The target is the signal transduction histidine kinase phosphotransfer (Hpt) domain from Desulfoluna.

Target sequence: MDLKAIGEDLGLEESEFLEIVELFLETAEADITRLKQAIDGHDMQTLTEAAHSLKGSAGNLGFTEIYRLSKEIETAAREHTLDSLGPVLDSIETLKGDIQDALNAKTA

Starting binder sequence: SLRKRRRIIRRYRIQYLRIALLFYHNRDPRRPIVEAIAGDEADDEEVRDAVEAMIMAEIREVIMAMAEIAIAEAEED

Every structure and outcome here comes from computed predictions of the interface, not from measurement.

## Design 1: R27L, E45G

With R27L and E45G, the binder scores above the starting design. Its loop residue Arg27 gives up a salt bridge to target Glu49, and leucine finds no lasting contact. In binder helix 3, Glu45 pairs with target Arg78 but lies near the negative Glu74; glycine removes both attraction and repulsion. Binder Arg48 now pairs with Glu49, and binder Asp43 gains a backbone hydrogen bond with Arg78. This rearrangement may explain the gain, and both edits enter the current lead.

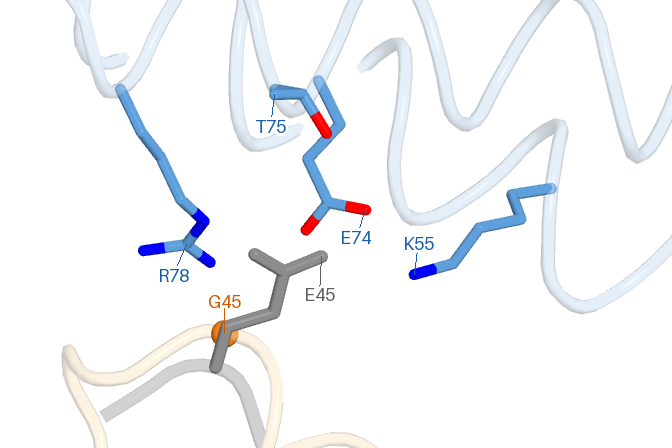
E45G near target Lys55, Glu74, Thr75 and Arg78, with the old side chain in gray, the new in orange and target residues in blue. In every panel, a dashed line is a polar contact in that particular model; a bond that most other predictions lack is treated as absent in the text.

## Design 2: R48E, M56F

R48E and M56F, both in helix 3, score below the current lead. Reversing the charge at binder position 48 trades a salt bridge with target Glu49 for one with Arg78, loses a hydrogen bond to target His52 and puts an acid near Glu74. Neither residue at binder position 56 holds a target contact. Either edit could be responsible, and the pair is dropped.

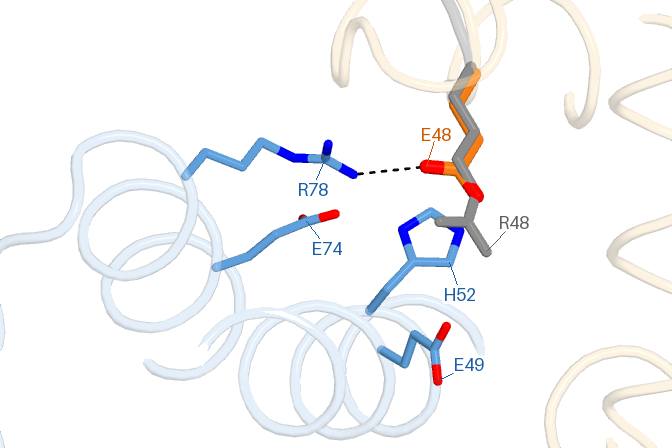
R48E among target Glu49, His52, Glu74 and Arg78.

## Design 3: I14H, Y24K, N26R, G45N

Combining I14H, Y24K, N26R and G45N gives a design that scores far below the current lead. It cannot be placed reliably, so only the old contacts offer clues. In binder helix 1, Ile14 rests against target Leu12, Glu16 and Ile20, while Tyr24 covers target Gly56. Polar or charged replacements may fit these surfaces poorly. Binder Asn26 and Gly45 have little contact to lose.

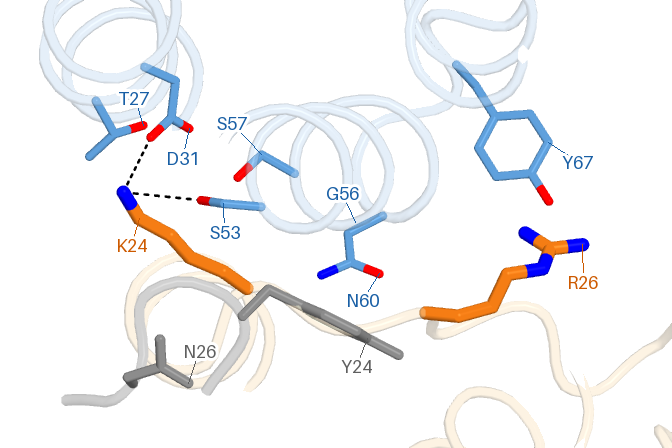
Y24K and N26R, with target Thr27, Asp31, Ser53, Gly56 and Asn60.

## Design 4: L21I, Y24F

The design carrying L21I and Y24F scores about level with the current lead. Binder Ile21 keeps leucine's contacts with target Leu23, Phe24 and Leu61, exchanging Ser57 for Thr27. The binder's new Phe24 still covers target Gly56 and keeps the backbone hydrogen bond with Ser53, suggesting that the tyrosine hydroxyl is dispensable. Binder Arg48 loses its polar links to target Glu49 and His52. The current lead stays.

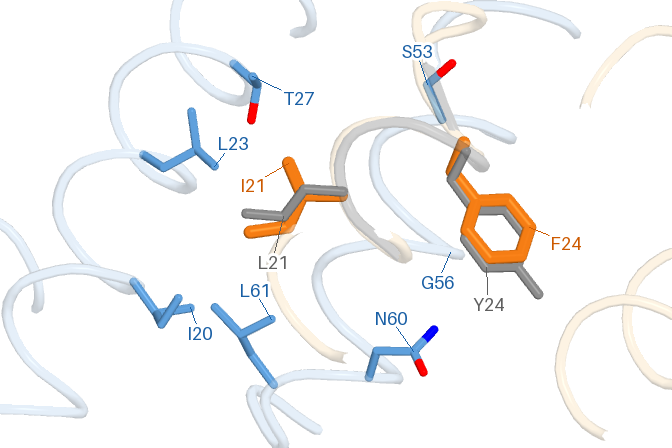
L21I and Y24F beside target Leu23, Thr27, Ser53, Gly56 and Leu61.

## Design 5: R13E, L17I

R13E and L17I in helix 1 score far below the current lead. Binder Arg13 donates a hydrogen bond to the backbone of target Gly11, whereas glutamate only grazes Leu12. Binder Ile17 keeps leucine's contact with target Ile20 and adds Leu61, but binder Arg18 and Leu21 lose touch with target Ile20 and Phe24, respectively. The reversed charge, or isoleucine's branching near the backbone, may shift how the helix sits.

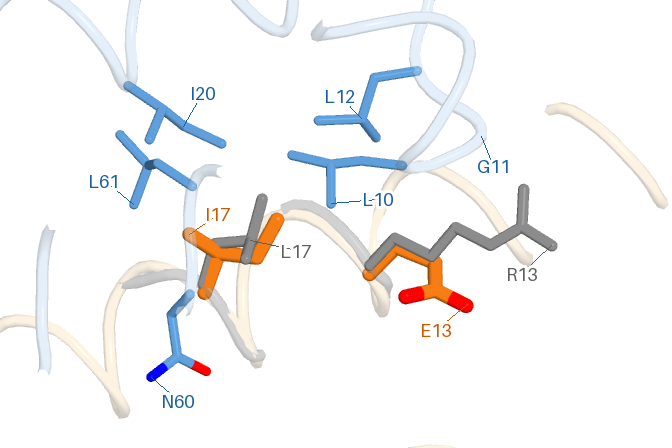
L17I and R13E near target Gly11, Leu12, Ile20 and Leu61.

## Design 6: R13Q, E52H

After R13Q and E52H, the binder scores far below the current lead. No dependable binding mode emerges. Both edits replace charged residues that form hydrogen bonds: binder Arg13 with target Gly11, and binder Glu52, in helix 3, with target His52. The replacements can form hydrogen bonds too, so the old contacts do not readily explain so large a fall.

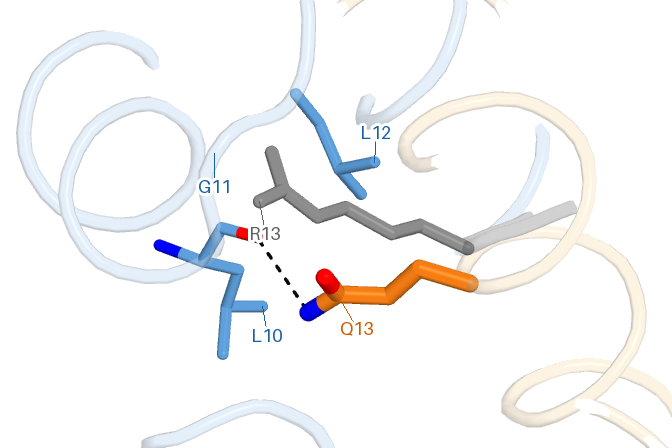
R13Q beside target Leu10, Gly11 and Leu12.

## Design 7: Y16R, L17P, L21Y, D44E

Together, Y16R, L17P, L21Y and D44E score far below the current lead, leaving the binder's placement uncertain. Proline lacks a backbone amide hydrogen and may distort helix 1 where binder Leu17 meets target Ile20. Tyrosine may crowd the nonpolar site of binder Leu21. The edits also replace binder Tyr16, which hydrogen bonds to target Asn60, and the peripheral Asp44, so no single cause stands out.

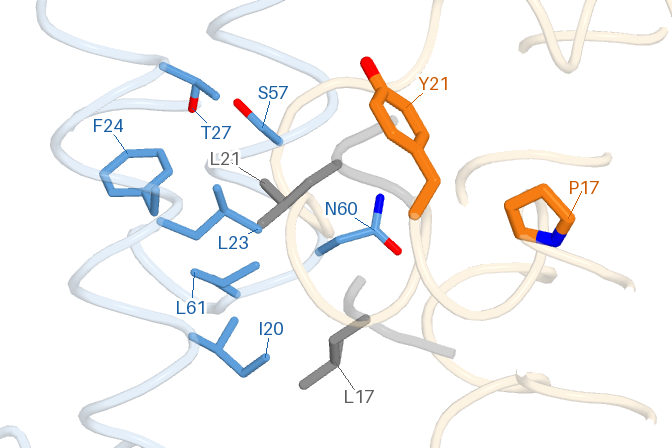
L21Y and L17P laid onto the earlier design's pose, with target Ile20, Leu23, Phe24 and Leu61.

## Design 8: L17F, R18P

The neighboring edits L17F and R18P score far below the current lead, and the prediction settles on no clear complex. Binder Arg18 normally pairs with target Glu19 and joins binder Leu17 against target Ile20. Proline cannot supply that charge and probably disrupts the helix, though phenylalanine's bulk may also contribute.

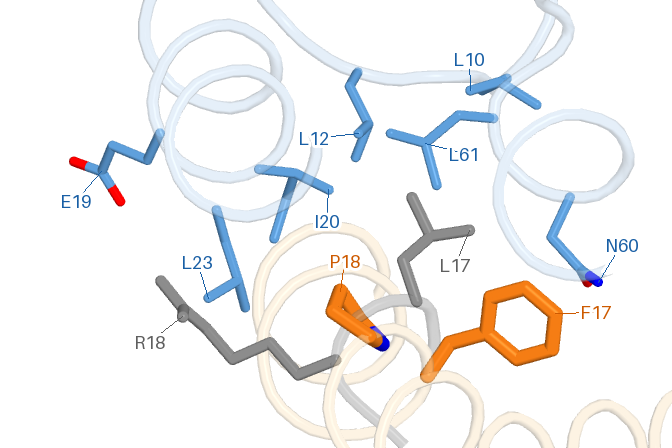
L17F and R18P superimposed on the earlier design's pose, near target Leu10, Glu19, Ile20 and Leu23.

## Design 9: Y16T, Y24L, D44N, G45F

A design with Y16T, Y24L, D44N and G45F scores far below the current lead. Its contacts cannot be read with confidence. Binder Thr16 may be too short to reach target Asn60, and Leu24 lacks the flat ring that lies over target Gly56. Because glycine has no side chain, it leaves an opening on a helix that often suits an aromatic face. The other edits alter residues that only brush target Arg78.

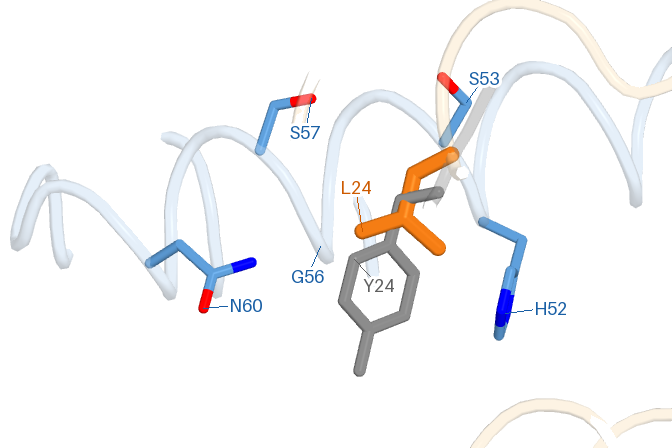
Y24L facing target His52, Ser53, Gly56, Ser57 and Asn60.

## Design 10: R13I, L21I, G45P, R48E

R13I, L21I, G45P and R48E together score above the current lead, and all are carried forward. Binder Ile13 trades the hydrogen bond with target Gly11 for nonpolar contact with Leu12. Binder Ile21 adds target Thr27 to its neighbors. Binder Pro45 leans against target Arg78, while Glu48 turns a repulsion from that arginine into a salt bridge, at the cost of the one with target Glu49.

L21I and R48E also appear in earlier designs that bring no gain, a reminder that a combination's outcome is no verdict on each member.

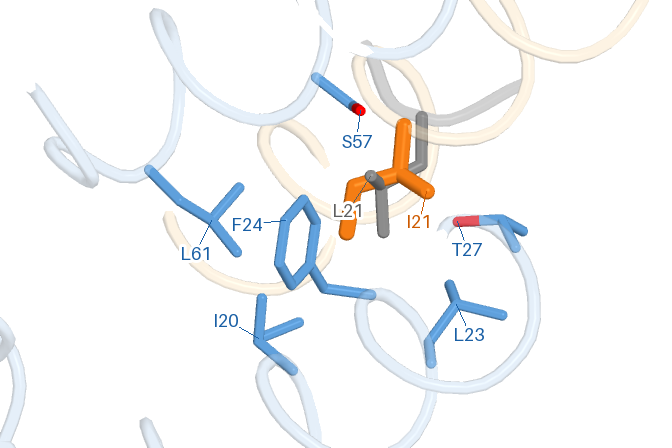
L21I among target Ile20, Leu23, Phe24, Thr27, Ser57 and Leu61.

## Design 11: R10F, A20Y

With R10F and A20Y in helix 1, the design scores far below the current lead and has no trustworthy placement. Binder Arg10 lies along the target loop from Gly11 to Glu13 and forms a salt bridge with Glu16, which phenylalanine cannot do. Binder Ala20 sits against target Asn60, where a rigid ring might not fit. Either change could account for the loss.

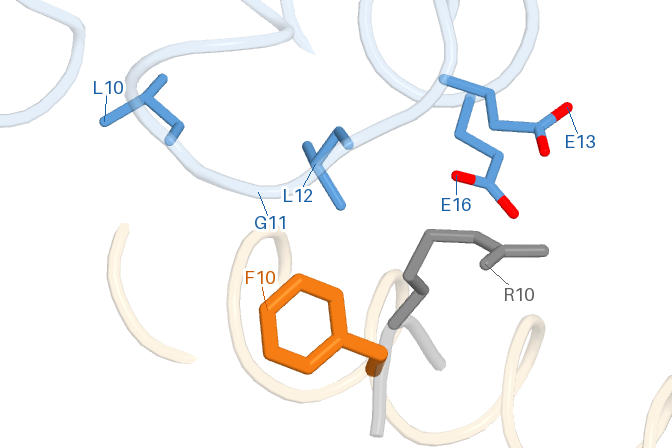
R10F laid onto the earlier design's pose, beside target Gly11, Leu12, Glu13 and Glu16.

## Design 12: I14V, R18E, Y24R, E52V

The set I14V, R18E, Y24R and E52V scores far below the current lead. The modelled complex is too uncertain to interpret. Judging from the old arrangement, binder Glu18 would bring negative charge near target Glu19, Arg24 would remove the ring over target Gly56, and Val52 would forfeit the hydrogen bond to target His52. Binder Val14 also shortens a nonpolar contact residue.

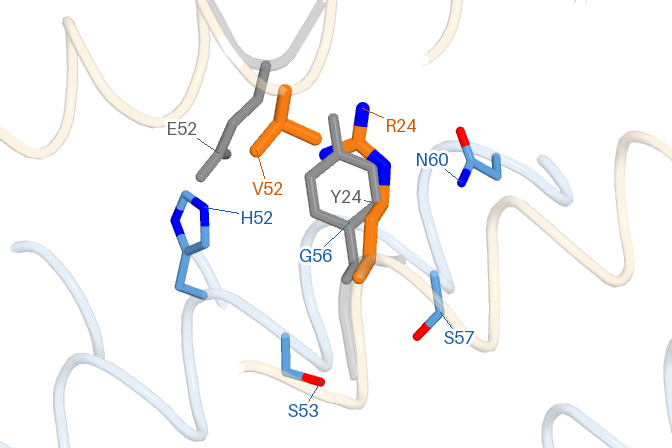
Y24R and E52V with target His52, Ser53, Gly56, Ser57 and Asn60.

## Design 13: A20M, L27S

Adding A20M and L27S yields a design that scores above the current lead and replaces it. Where binder Ala20 reaches only target Asn60, methionine extends to Ser57 and Leu61 as well. Its flexible, nonpolar chain plausibly fills unused space, although its effect is not separated from that of binder Ser27, which largely withdraws from target Glu49. Elsewhere, binder Leu17 gains target Leu10, while the losses include binder Tyr16's hydrogen bond to Asn60.

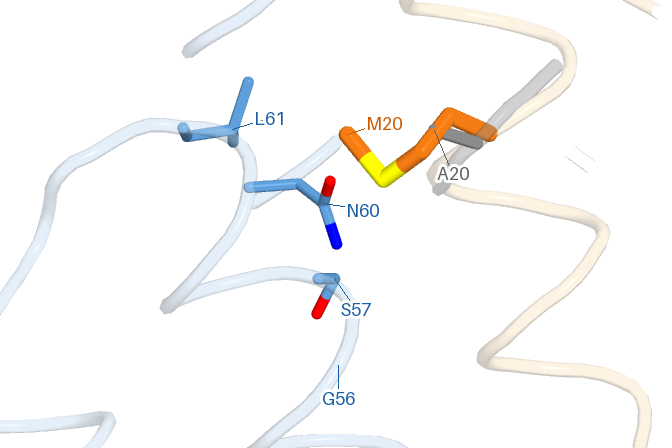
A20M beside target Gly56, Ser57, Asn60 and Leu61.

## Design 14: P45Q, E52Y

P45Q and E52Y score below the current lead. Binder Gln45 stays against target Arg78, reaches Glu74 and hydrogen bonds to Thr75, and binder Glu46 gains a salt bridge with target Lys71. Binder Tyr52 touches target His52 without glutamate's hydrogen bond, and binder Leu17 loses target Leu10. Those losses may outweigh the gains: extra contacts do not guarantee stronger predicted binding.

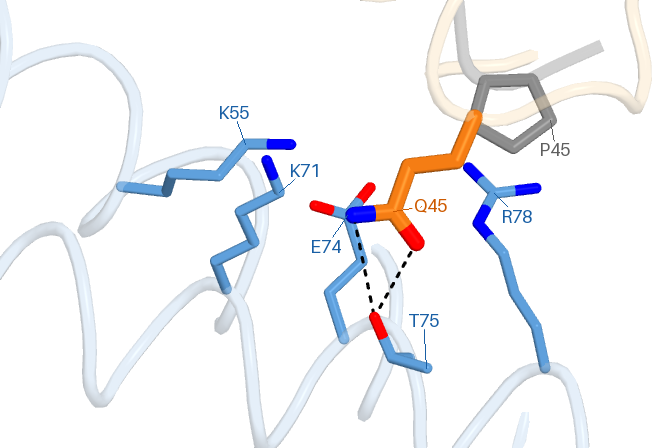
P45Q near target Lys55, Lys71, Glu74, Thr75 and Arg78.

## Design 15: I14K, R18H, Y24T, P45K

Carrying I14K, R18H, Y24T and P45K, the binder scores far below the current lead. Its Lys14 leaves target Leu12 and Glu16, taking over the Glu19 salt bridge from binder position 18. Binder Thr24 keeps tyrosine's partners with a smaller surface, and Lys45 brings positive charge near target Lys55. Binder Met20 and Ile21 lose target Ser57 and Phe24, respectively, suggesting looser central packing alongside the repulsion.

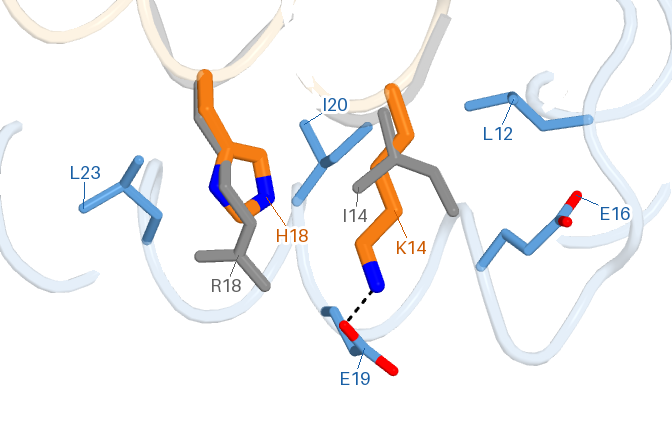
I14K and R18H with target Leu12, Glu16, Glu19, Ile20 and Leu23.

## Design 16: Y24F, E52D

Y24F with E52D scores roughly even with the current lead and is not adopted. Phenylalanine again preserves the contacts with target Ser53 and Gly56, supporting the idea that the ring matters more than the hydroxyl. The shorter binder Asp52 keeps the hydrogen bond to target His52 but no longer rests against it.

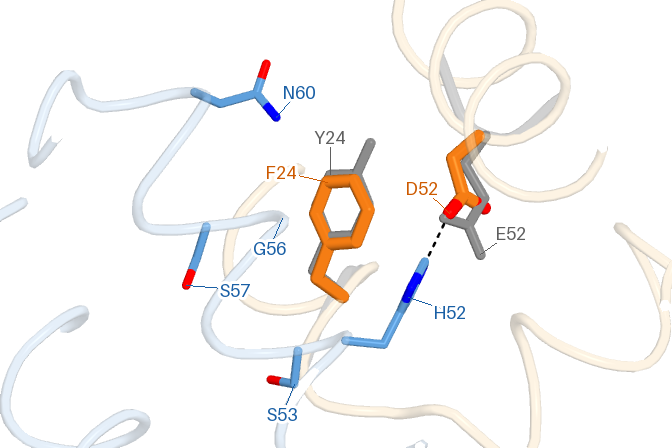
Y24F and E52D near target His52, Ser53 and Gly56.

## Design 17: Q15K, M20L

The helix 1 edits Q15K and M20L score far below the current lead. Binder Leu20 touches only target Asn60, giving up Ser57 and Leu61, and binder Arg10 loses its salt bridge to target Glu16. Binder position 15 has no persistent target contact before or after. Leucine's shorter, branched shape is therefore the likelier cause, though an indirect effect of the lysine remains possible.

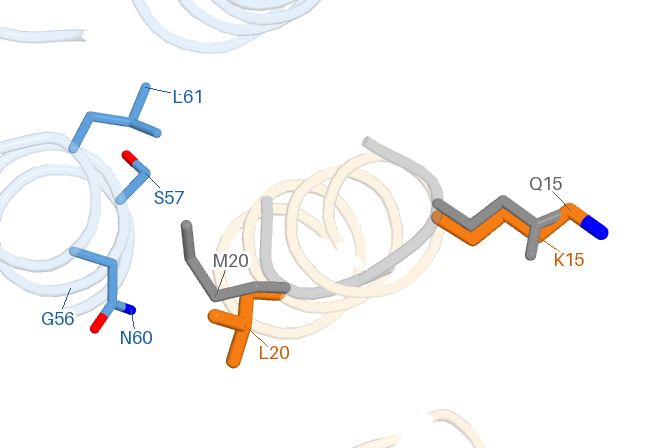
M20L and Q15K with target Gly56, Ser57, Asn60 and Leu61.

## Design 18: I13K, I14V, I33M, V62E

With I13K, I14V, I33M and V62E, the design scores below the current lead. Binder Lys13 still meets target Leu12, and Val14 keeps its partners and adds target Ile20, although binder Leu17 loses target Leu10. These contacts explain little. Binder positions 33 and 62, in helices 2 and 3, do not engage the target, so edits there might act through the binder's own fold.

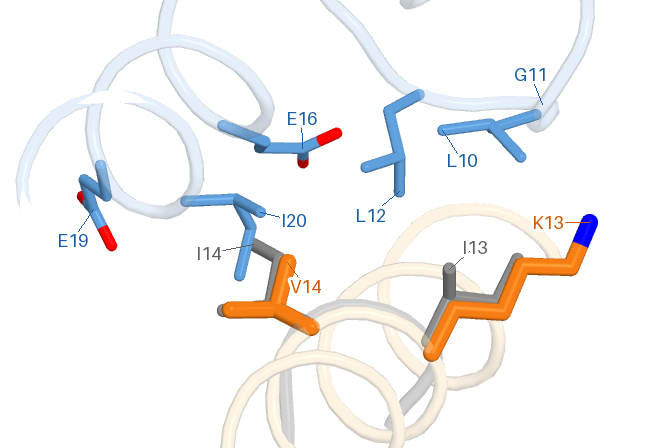
I14V and I13K beside target Leu10, Leu12, Glu16 and Ile20.

## The resulting binder

Design 13 is the best overall and scores far above the start, with a confidently predicted interface. It carries R13I, A20M, L21I, R27S, E45P and R48E.

Final binder sequence: SLRKRRRIIRRYIIQYLRIMILFYHNSDPRRPIVEAIAGDEADDPEVEDAVEAMIMAEIREVIMAMAEIAIAEAEED

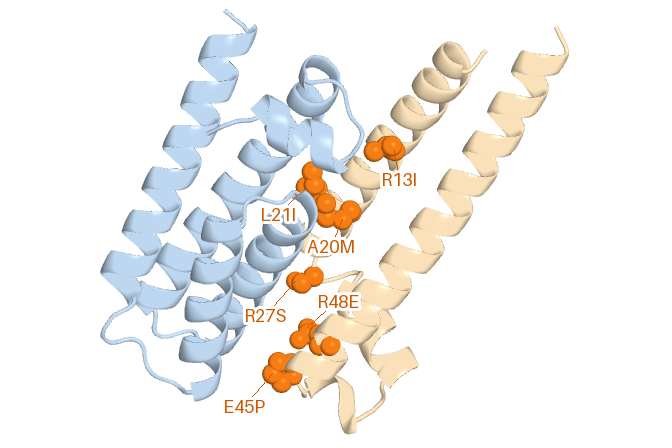
The whole final complex, with the target in pale blue, the binder in pale orange and side chains that differ from the start as orange spheres.

The predictions favor a nonpolar face on binder helix 1. Its Ile13, Ile14 and Leu17 cover target Leu10, Leu12 and Ile20. Position 20 suits a long, flexible methionine reaching target Ser57, Asn60 and Leu61, and position 21 suits isoleucine or leucine against target Leu23, Phe24 and Leu61. Position 24 appears to need an aromatic ring, tyrosine or phenylalanine, over target Gly56.

Around that face, the favored design matches polar partners. Binder Arg10 and Arg18 pair with target Glu16 and Glu19, and binder His25 hydrogen bonds to target Asp31. On helix 3, binder Pro45 and Glu48 meet target Arg78, binder Asp49 pairs with target Lys55, and an acid at position 52 hydrogen bonds to target His52.

The predictions disfavor designs with proline within helix 1, a nonaromatic residue at 24, leucine or tyrosine at 20, or loss of the arginines at 10 and 18 or the acid at 52. Since every design combines edits, each of these preferences is an inference about predicted binding.